Engineer: The target is gamma-glutamylcyclotransferase from Bacteroidota: MKQDQHHLFVYGSLRKGFHHAVHQYISKYFSFVCNGKIKGTLSDMGEYPAATPCEEEHYIIGELYVINNEDEFNWAIEQLDEYEGLFPEEDEGEKVLFQREMTTVFADTGDIKHAWVYWYNGDISGRPVIASGDVMQYIREKYKQST

The starting design is a 65-residue minibinder: MEEPRRMSRIQRELLAKGIREIIEEAKSGEISKEEAKELVYMESMLFRGPDPSKLVRDAERALEN

This is the structural model for those sequences.
């Protein structure tokens, strides 16, 4: 049971195919397991996409990773928590940007896994749903419209 | 109304660094100017940066100088 807590599901800026050093950090501590999806709503915030948990049959496309060395997990995940803004130094007056929760991952292999995921902590009221659930597809489509 | 907080301090620093790196790759010829513009847009959207189209225009100007 505790070993399931060593998985990470990424769907946004931490995902492979993104051209910057943050994904290199993921690869340093985590190994790719498979593609998959989680139950959640991807909302169009106008200038960015946002993922929130849901009860509906909405899914978010992403990647499942596992820690390379279990002894390093707490260190690695704490660095990601800081990156995602979970630990504002002055809790008063600052809104926590994201929350990390365990969720069910529906692996493309057909397996059921459990992993940590970062959820958007803001208000999505009235925002359109991104039906594909795919952040990268959404961004590419948005760029083509802006050019 | 107050400006909402969209990015952590670390995310803001990484976005700026990432855009600089993309511009450098385009200047060196490792990627095309068109590839650089798309990558800047993508980075801005993924980090929830302000005004992705403005960041693309700024990058385009930097590549023309």
């Amino acid at each position: 049971m505790k070993q399931d807590q060593h998985h990470l599901f990424v769907y946004g800026s931490l995902r492979k195919g993104f051209h910057h050093a943050v994904h290199q950090y993921i690869s340093k501590y985590f190994s790719f397991v498979c593609n998959g999806k989680i139950k959640g709503t991807l909302s169009d915030m106008g200038e960015y996409p946002a993922a929130t948990p849901c009860e509906e049959e909405h899914y978010i496309i992403g990647e499942l990773y596992v820690i390379n060395n279990e002894d390093e997990f707490n260190w690695a995940i704490e660095q990601l928590d800081e990156y995602e803004g979970l630990f504002p130094e002055e809790d008063e007056g600052e809104k926590v940007l994201f929350q990390r929760e365990m969720t069910t991952v529906f692996a493309d292999t057909g397996d059921i896994k459990h992993a940590w995921v970062y959820w958007y902590n803001g208000d999505i009221s009235g925002r359109p749903v991104i039906a594909s659930g795919d952040v990268m597809q959404y961004i590419r489509e948005k760029y083509k419209q802006s050019t | 109304m107050e400006e909402p907080r969209r990015m952590s301090r670390i995310q803001r620093e990484l976005l700026a660094k990432g855009i600089r790196e993309i511009i450098e790759e385009a200047k060196s010829g490792e990627i095309s100017k068109e590839e650089a513009k798309e990558l800047v847009y993508m980075e801005s959207m993924l980090f929830r940066g302000p005004d992705p189209s403005k960041l693309v225009r700024d990058a385009e100007r930097a590549l023309e100088n």

Where does it sit?

Analyst: All structures and binding effects here are a model's estimates, not measurements. The binder's second helix lays Met42, Leu46 and Phe47 across a largely nonpolar target surface including Phe18, Val22, Met136 and Ile139. Its first helix covers target Tyr83, and its loops reach target Glu47 and Tyr48.

Engineer: Binder Gln11 hydrogen-bonds to target Tyr83's backbone, Leu46 fills the nonpolar patch, and Arg48 lies against target Tyr48 and Phe98. Is Q11I with L46A and R48Y a gain or a loss?

Analyst: A large predicted loss, with no reliable placement. Losing the hydrogen bond, leucine's bulk or arginine's charge could each contribute.

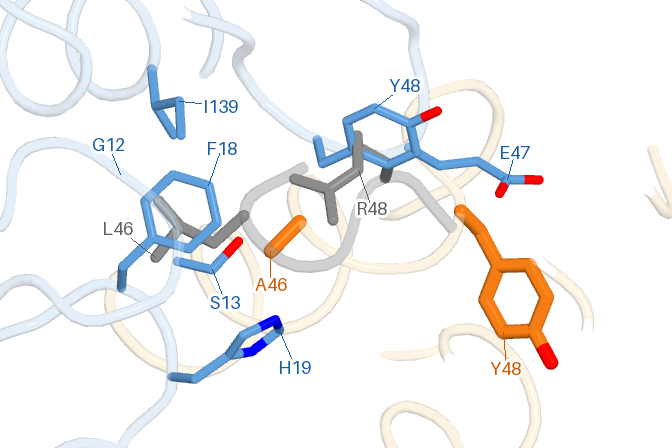
L46A and R48Y near target Phe18, Tyr48 and Ile139, with old side chains gray, new ones orange and target residues blue. Dashes in these pictures mark polar contacts in a single prediction; some don't hold up in repeat predictions, and the text doesn't count them.

Engineer: Binder Tyr41 touches target Ile139, Lys142 and Tyr143, while third-helix Pro52 meets target Glu47. Do Y41F and P52L damage the interface?

Analyst: Yes, predicted binding suffers, and the pose becomes uncertain. Either the hydroxyl or proline's rigidity may matter.

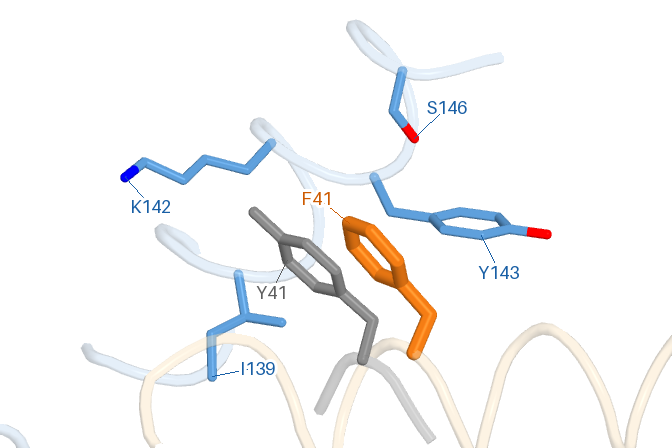
Y41F beside target Ile139, Lys142 and Tyr143.

Engineer: Binder loop residue Asp51 sits near target Glu47, another negative charge. Does D51G enhance binding?

Analyst: No, it reduces modelled binding and leaves the placement unresolved. Glycine might loosen the loop enough to outweigh any relief from repulsion.

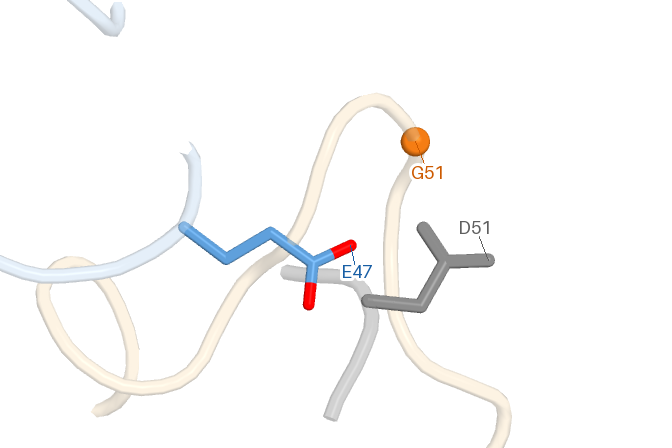
D51G laid onto the earlier pose, near target Glu47.

Engineer: Y41F returns beside target Tyr143, with R48D replacing the arginine against target Tyr48 and Phe98. Gain or loss?

Analyst: A large computed loss, without a dependable pose. Aspartate is short and negative, plausibly a poor match for aromatic rings with acidic neighbors, but its effect is not isolated.

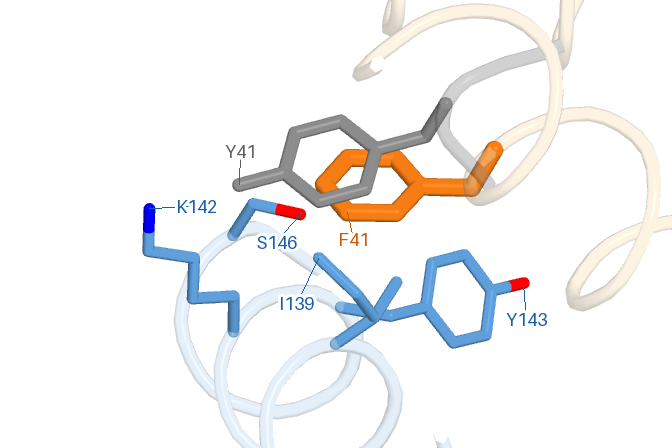
Y41F with target Ile139, Tyr143 and Ser146.

Engineer: Binder Glu3 has no stable contact, and Glu43 rests on target Phe18. Do E3R and E43I harm the interface?

Analyst: No, binding is expected to benefit, and this becomes the parent sequence. Arg3 finds no steady partner, while Ile43 keeps the contact, where a nonpolar side chain probably suits the ring better.

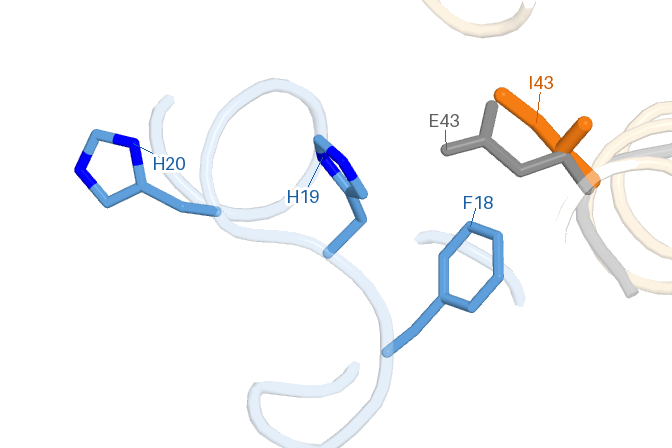
E43I near target Phe18, His19 and His20.

Engineer: Binder Arg3 is free, Met42 touches target Phe18, Ile139 and Arg140, and Asp51 grazes target Glu47. Do R3H, M42H and D51R improve binding?

Analyst: No, predicted binding falls sharply, and no clear pose emerges. Polar histidine in methionine's oily niche is one possible cause.

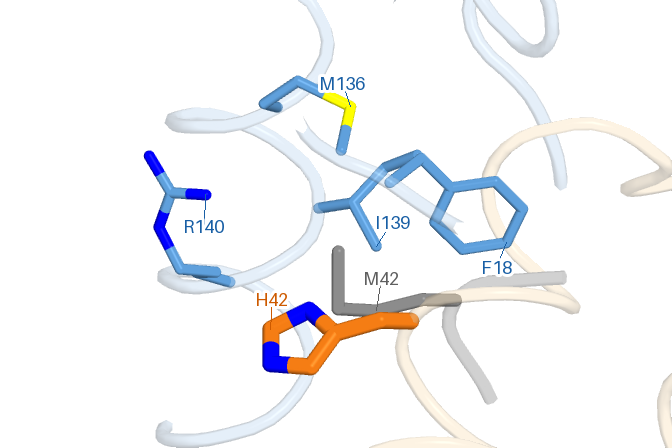
M42H laid onto the earlier pose, among target Phe18, Met136, Ile139 and Arg140.

Engineer: I43L changes the residue on target Phe18, and D51G the one skimming target Glu47. Gain or loss?

Analyst: A large modelled loss, with uncertain placement. D51G already hurts alone, making it the likelier culprit.

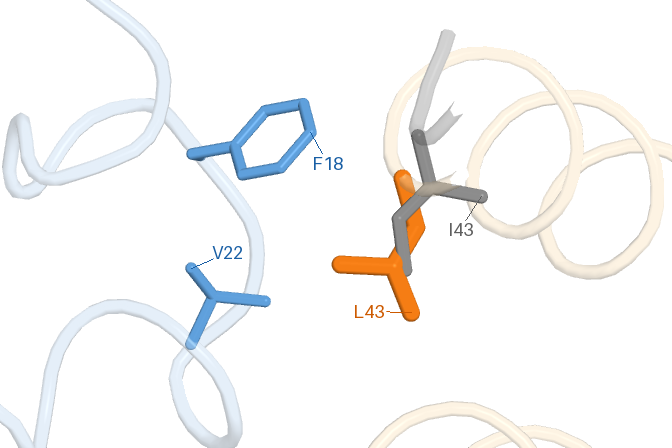
I43L beside target Phe18 and Val22.

Engineer: Binder Gln11 and Glu34 hydrogen-bond to target Tyr83 and Tyr143 respectively, and Phe47 contacts target Ser13, Val22 and Tyr83. Do Q11E, E34P and F47M damage the interface?

Analyst: Yes, computed binding suffers. Both hydrogen bonds disappear and the binder shifts, putting Met47 against target His20, Ala21 and Tyr83. Binder Ser8 and Ile10 release that tyrosine, suggesting a disturbed anchor.

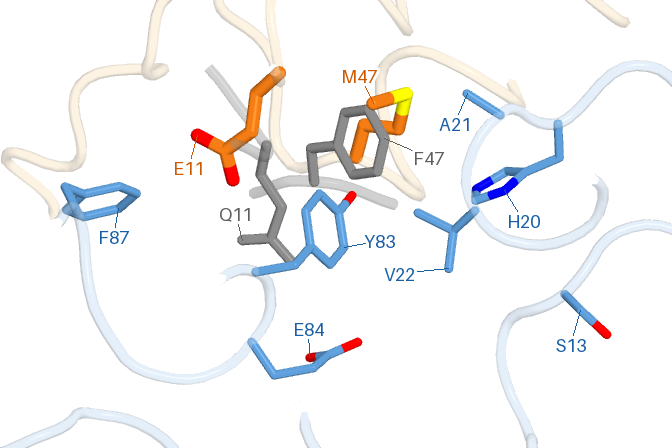
F47M and Q11E near target His20, Ala21 and Tyr83.

Engineer: R5P and M7Q in the opening loop and L39E in the second helix replace residues currently without steady contacts. Does this variant enhance binding?

Analyst: Yes, predicted binding improves, and all three carry forward. None gains a lasting contact, but binder Arg3 and Arg48 form salt bridges with target Glu94 and Glu84 respectively. The benefit seems indirect, perhaps through proline stiffening the loop.

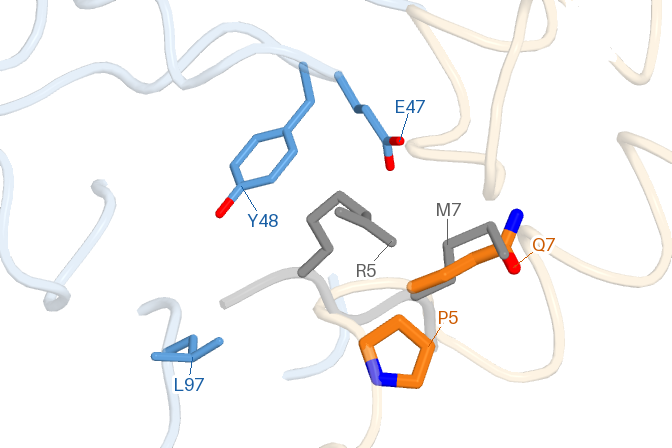
R5P and M7Q near target Glu47, Tyr48 and Leu97.

Engineer: Binder Glu21 has no regular partner, whereas Arg48 engages target Tyr48, Phe98 and Glu84. Is E21I with R48A a gain or a loss?

Analyst: A large predicted loss. Ile21 stays unengaged, and Ala48 retains only target Tyr48. Losing the salt bridge and backbone hydrogen bond to target Glu84 probably contributes.

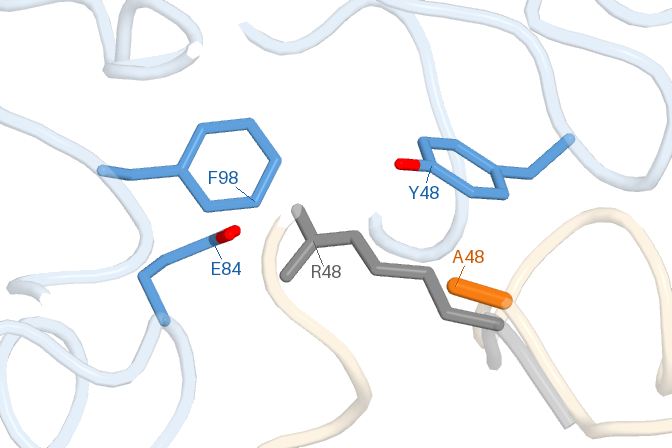
R48A with target Tyr48, Glu84 and Phe98.

Engineer: Binder Arg6 leans on target Tyr48, and Ile43 on target Phe18. Do R6H and I43L hurt?

Analyst: No, modelled binding benefits, and both join the parent sequence. Each keeps its partner, and binder Pro5 reaches target Leu97, although binder Arg3 loses its salt bridge. These contacts do not clearly explain the gain.

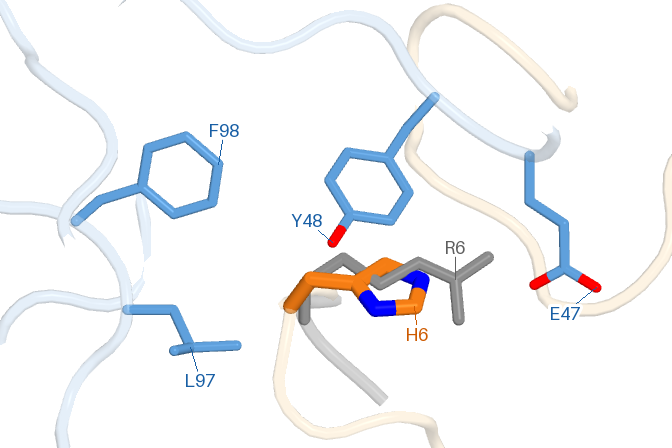
R6H near target Tyr48, Leu97 and Phe98.

Engineer: Binder His6 rests on target Tyr48, while loop residues Gly49 and Asp51 brush target Glu47. Do H6G, G49A and D51N strengthen binding?

Analyst: No, computed binding drops steeply. Gly6 only grazes target Leu97 and Phe98, the other two still brush Glu47, and binder Met45 leaves target Tyr48. Uncovering that ring may be costly.

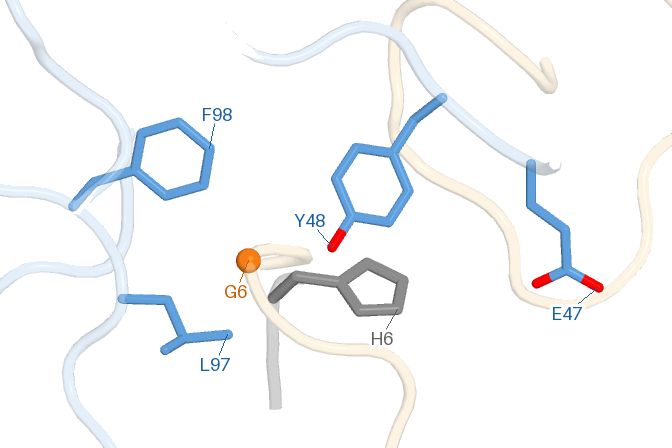
H6G near target Glu47, Tyr48, Leu97 and Phe98.

Engineer: Binder Tyr41 covers target Ile139 and Tyr143, and Phe47 meets target Ser13, Phe18 and Val22. Is Y41N with F47Y a gain or a loss?

Analyst: A large expected loss. Asn41 keeps only target Tyr143, while Tyr47 touches target His19, Val22 and Tyr83, hydrogen-bonding to the histidine. That bond apparently cannot repay the lost nonpolar packing.

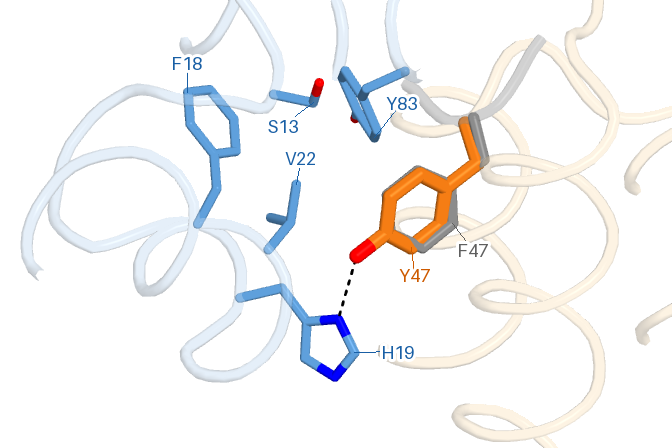
F47Y among target Phe18, His19, Val22 and Tyr83.

Engineer: Binder Lys37 skims target Tyr143, while Leu43 and Phe47 share target Phe18. Do K37V, L43V and F47V damage the interface?

Analyst: Yes, predicted binding suffers badly. Val37 remains marginal, Val43 loses contact, and Val47 scarcely reaches target Ser13 and Tyr83. Valine is probably too short here, and its branching suits helices poorly.

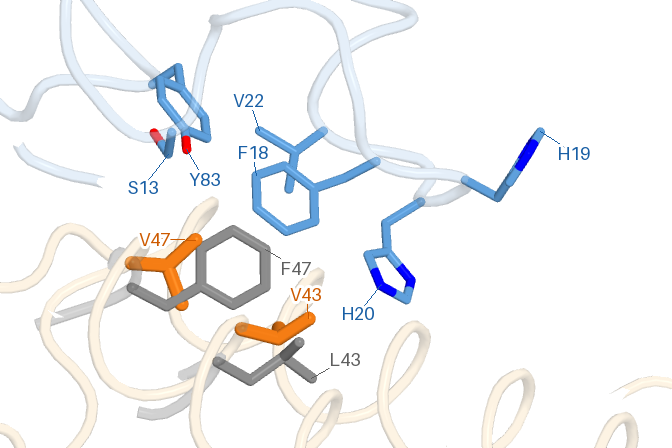
F47V and L43V near target Ser13, Phe18 and Tyr83.

Engineer: At the first helix's start, binder Ser8 hydrogen-bonds to target Tyr83's backbone, and Arg9 pairs with target Glu89. Do S8V and R9N enhance binding?

Analyst: No, they greatly reduce modelled binding. Both contacts vanish, the binder moves, and its Arg48 loses the hydrogen bond to target Glu84. These polar links may hold the binder in register.

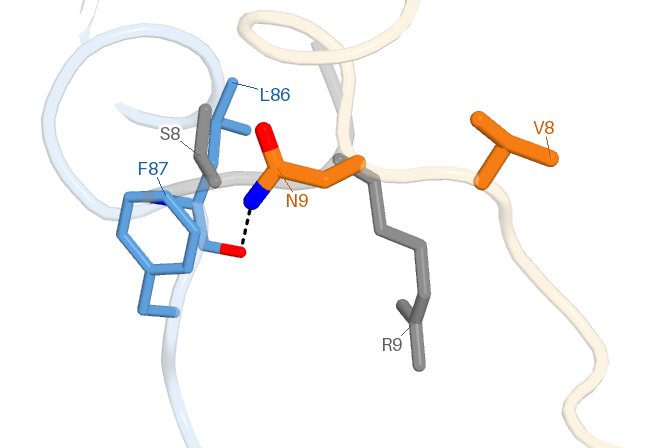
S8V and R9N near target Leu86 and Phe87, with the old binder laid onto the new pose.

Engineer: Binder Ile10 sits against target Glu82 and Tyr83, while Lys37 and Ser44 lightly touch target Tyr143 and Glu47 respectively. Are I10H, K37V and S44H a gain or a loss?

Analyst: A large computed loss, with no trustworthy pose. Histidine might spoil packing at position 10 or crowd position 44.

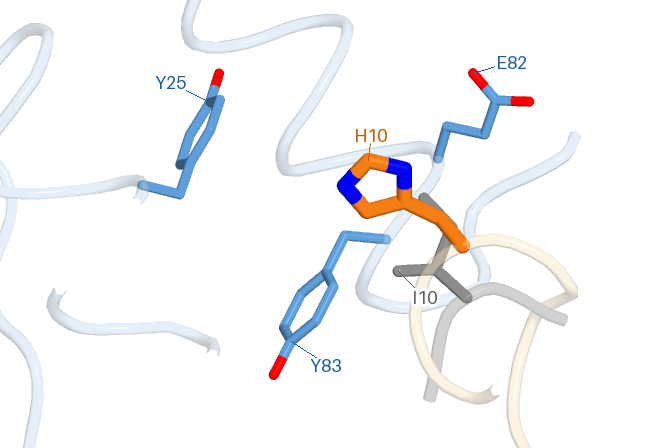
I10H beside target Tyr25, Glu82 and Tyr83.

Engineer: Does F47L alone, removing the ring against target Ser13, Phe18 and Val22, harm the interface?

Analyst: No, predicted binding benefits, and the substitution is kept. Leu47 contacts target Val22 and Tyr83. Binder Glu39 gains a salt bridge to target Arg140, while binder Met42 and Leu43 reach target Met136 and His19 respectively. Leucine may let the helix settle while retaining reach that valine lacks.

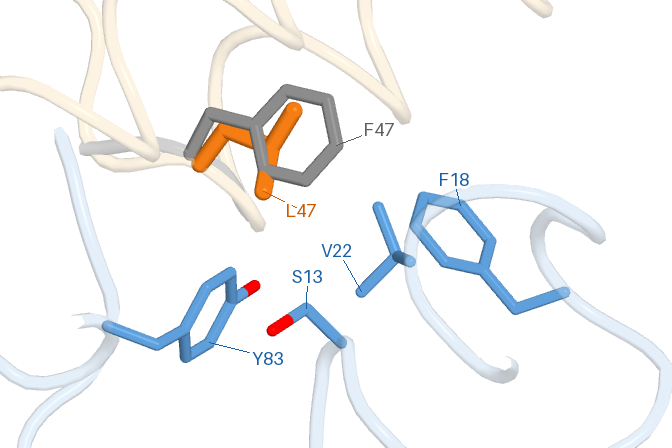
F47L among target Ser13, Phe18, Val22 and Tyr83.

Engineer: Binder Glu39 now pairs with target Arg140, and Ser44 grazes target Glu47. Do E39R and S44K improve binding?

Analyst: No, expected binding is much weaker. Lys44 hydrogen-bonds to target Glu47's backbone, but binder positions 38 and 39 both lose their bridges to target Arg140, plausibly through charge repulsion.

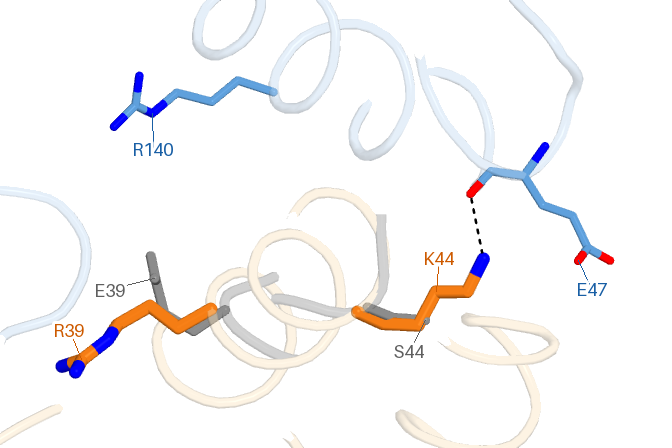
S44K and E39R with target Glu47 and Arg140.

Engineer: Which design is best overall?

Analyst: The F47L variant, whose confidently modelled interface is predicted to be far better than the start. It carries E3R, R5P, R6H, M7Q, L39E, E43L and F47L: MERPPHQSRIQRELLAKGIREIIEEAKSGEISKEEAKEEVYMLSMLLRGPDPSKLVRDAERALEN

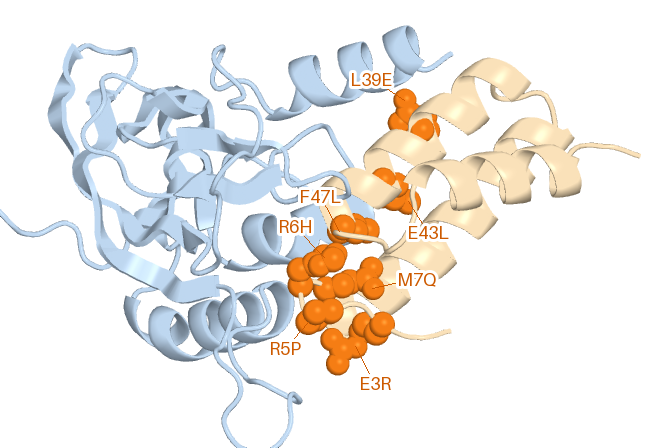
The final complex, with the target pale blue, the binder pale orange and changed side chains as orange spheres.

Engineer: What does this target want from a binder?

Analyst: The predictions favor a largely nonpolar second-helix face of Tyr41, Met42, Leu43, Met45, Leu46 and Leu47, covering the target around Phe18, Val22 and Ile139. Leucine at 47 is the only gain isolated by a single substitution. Around target Tyr83, they favor packing from binder Ile10 and Leu14, with Ser8 and Gln11 hydrogen-bonding to the target backbone.

At the edges, they favor complementary charges: binder Glu38 and Glu39 for target Arg140, binder Arg48 for target Glu84, and binder Arg3 and Arg9 for target Glu89. They disfavor glycine at binder position 51. With less certainty, because those substitutions come in groups, they also disfavor shrinking the nonpolar side chains, making them polar, removing the hydrogen-bonding groups at 8 and 11, or giving up the charges at 39 and 48.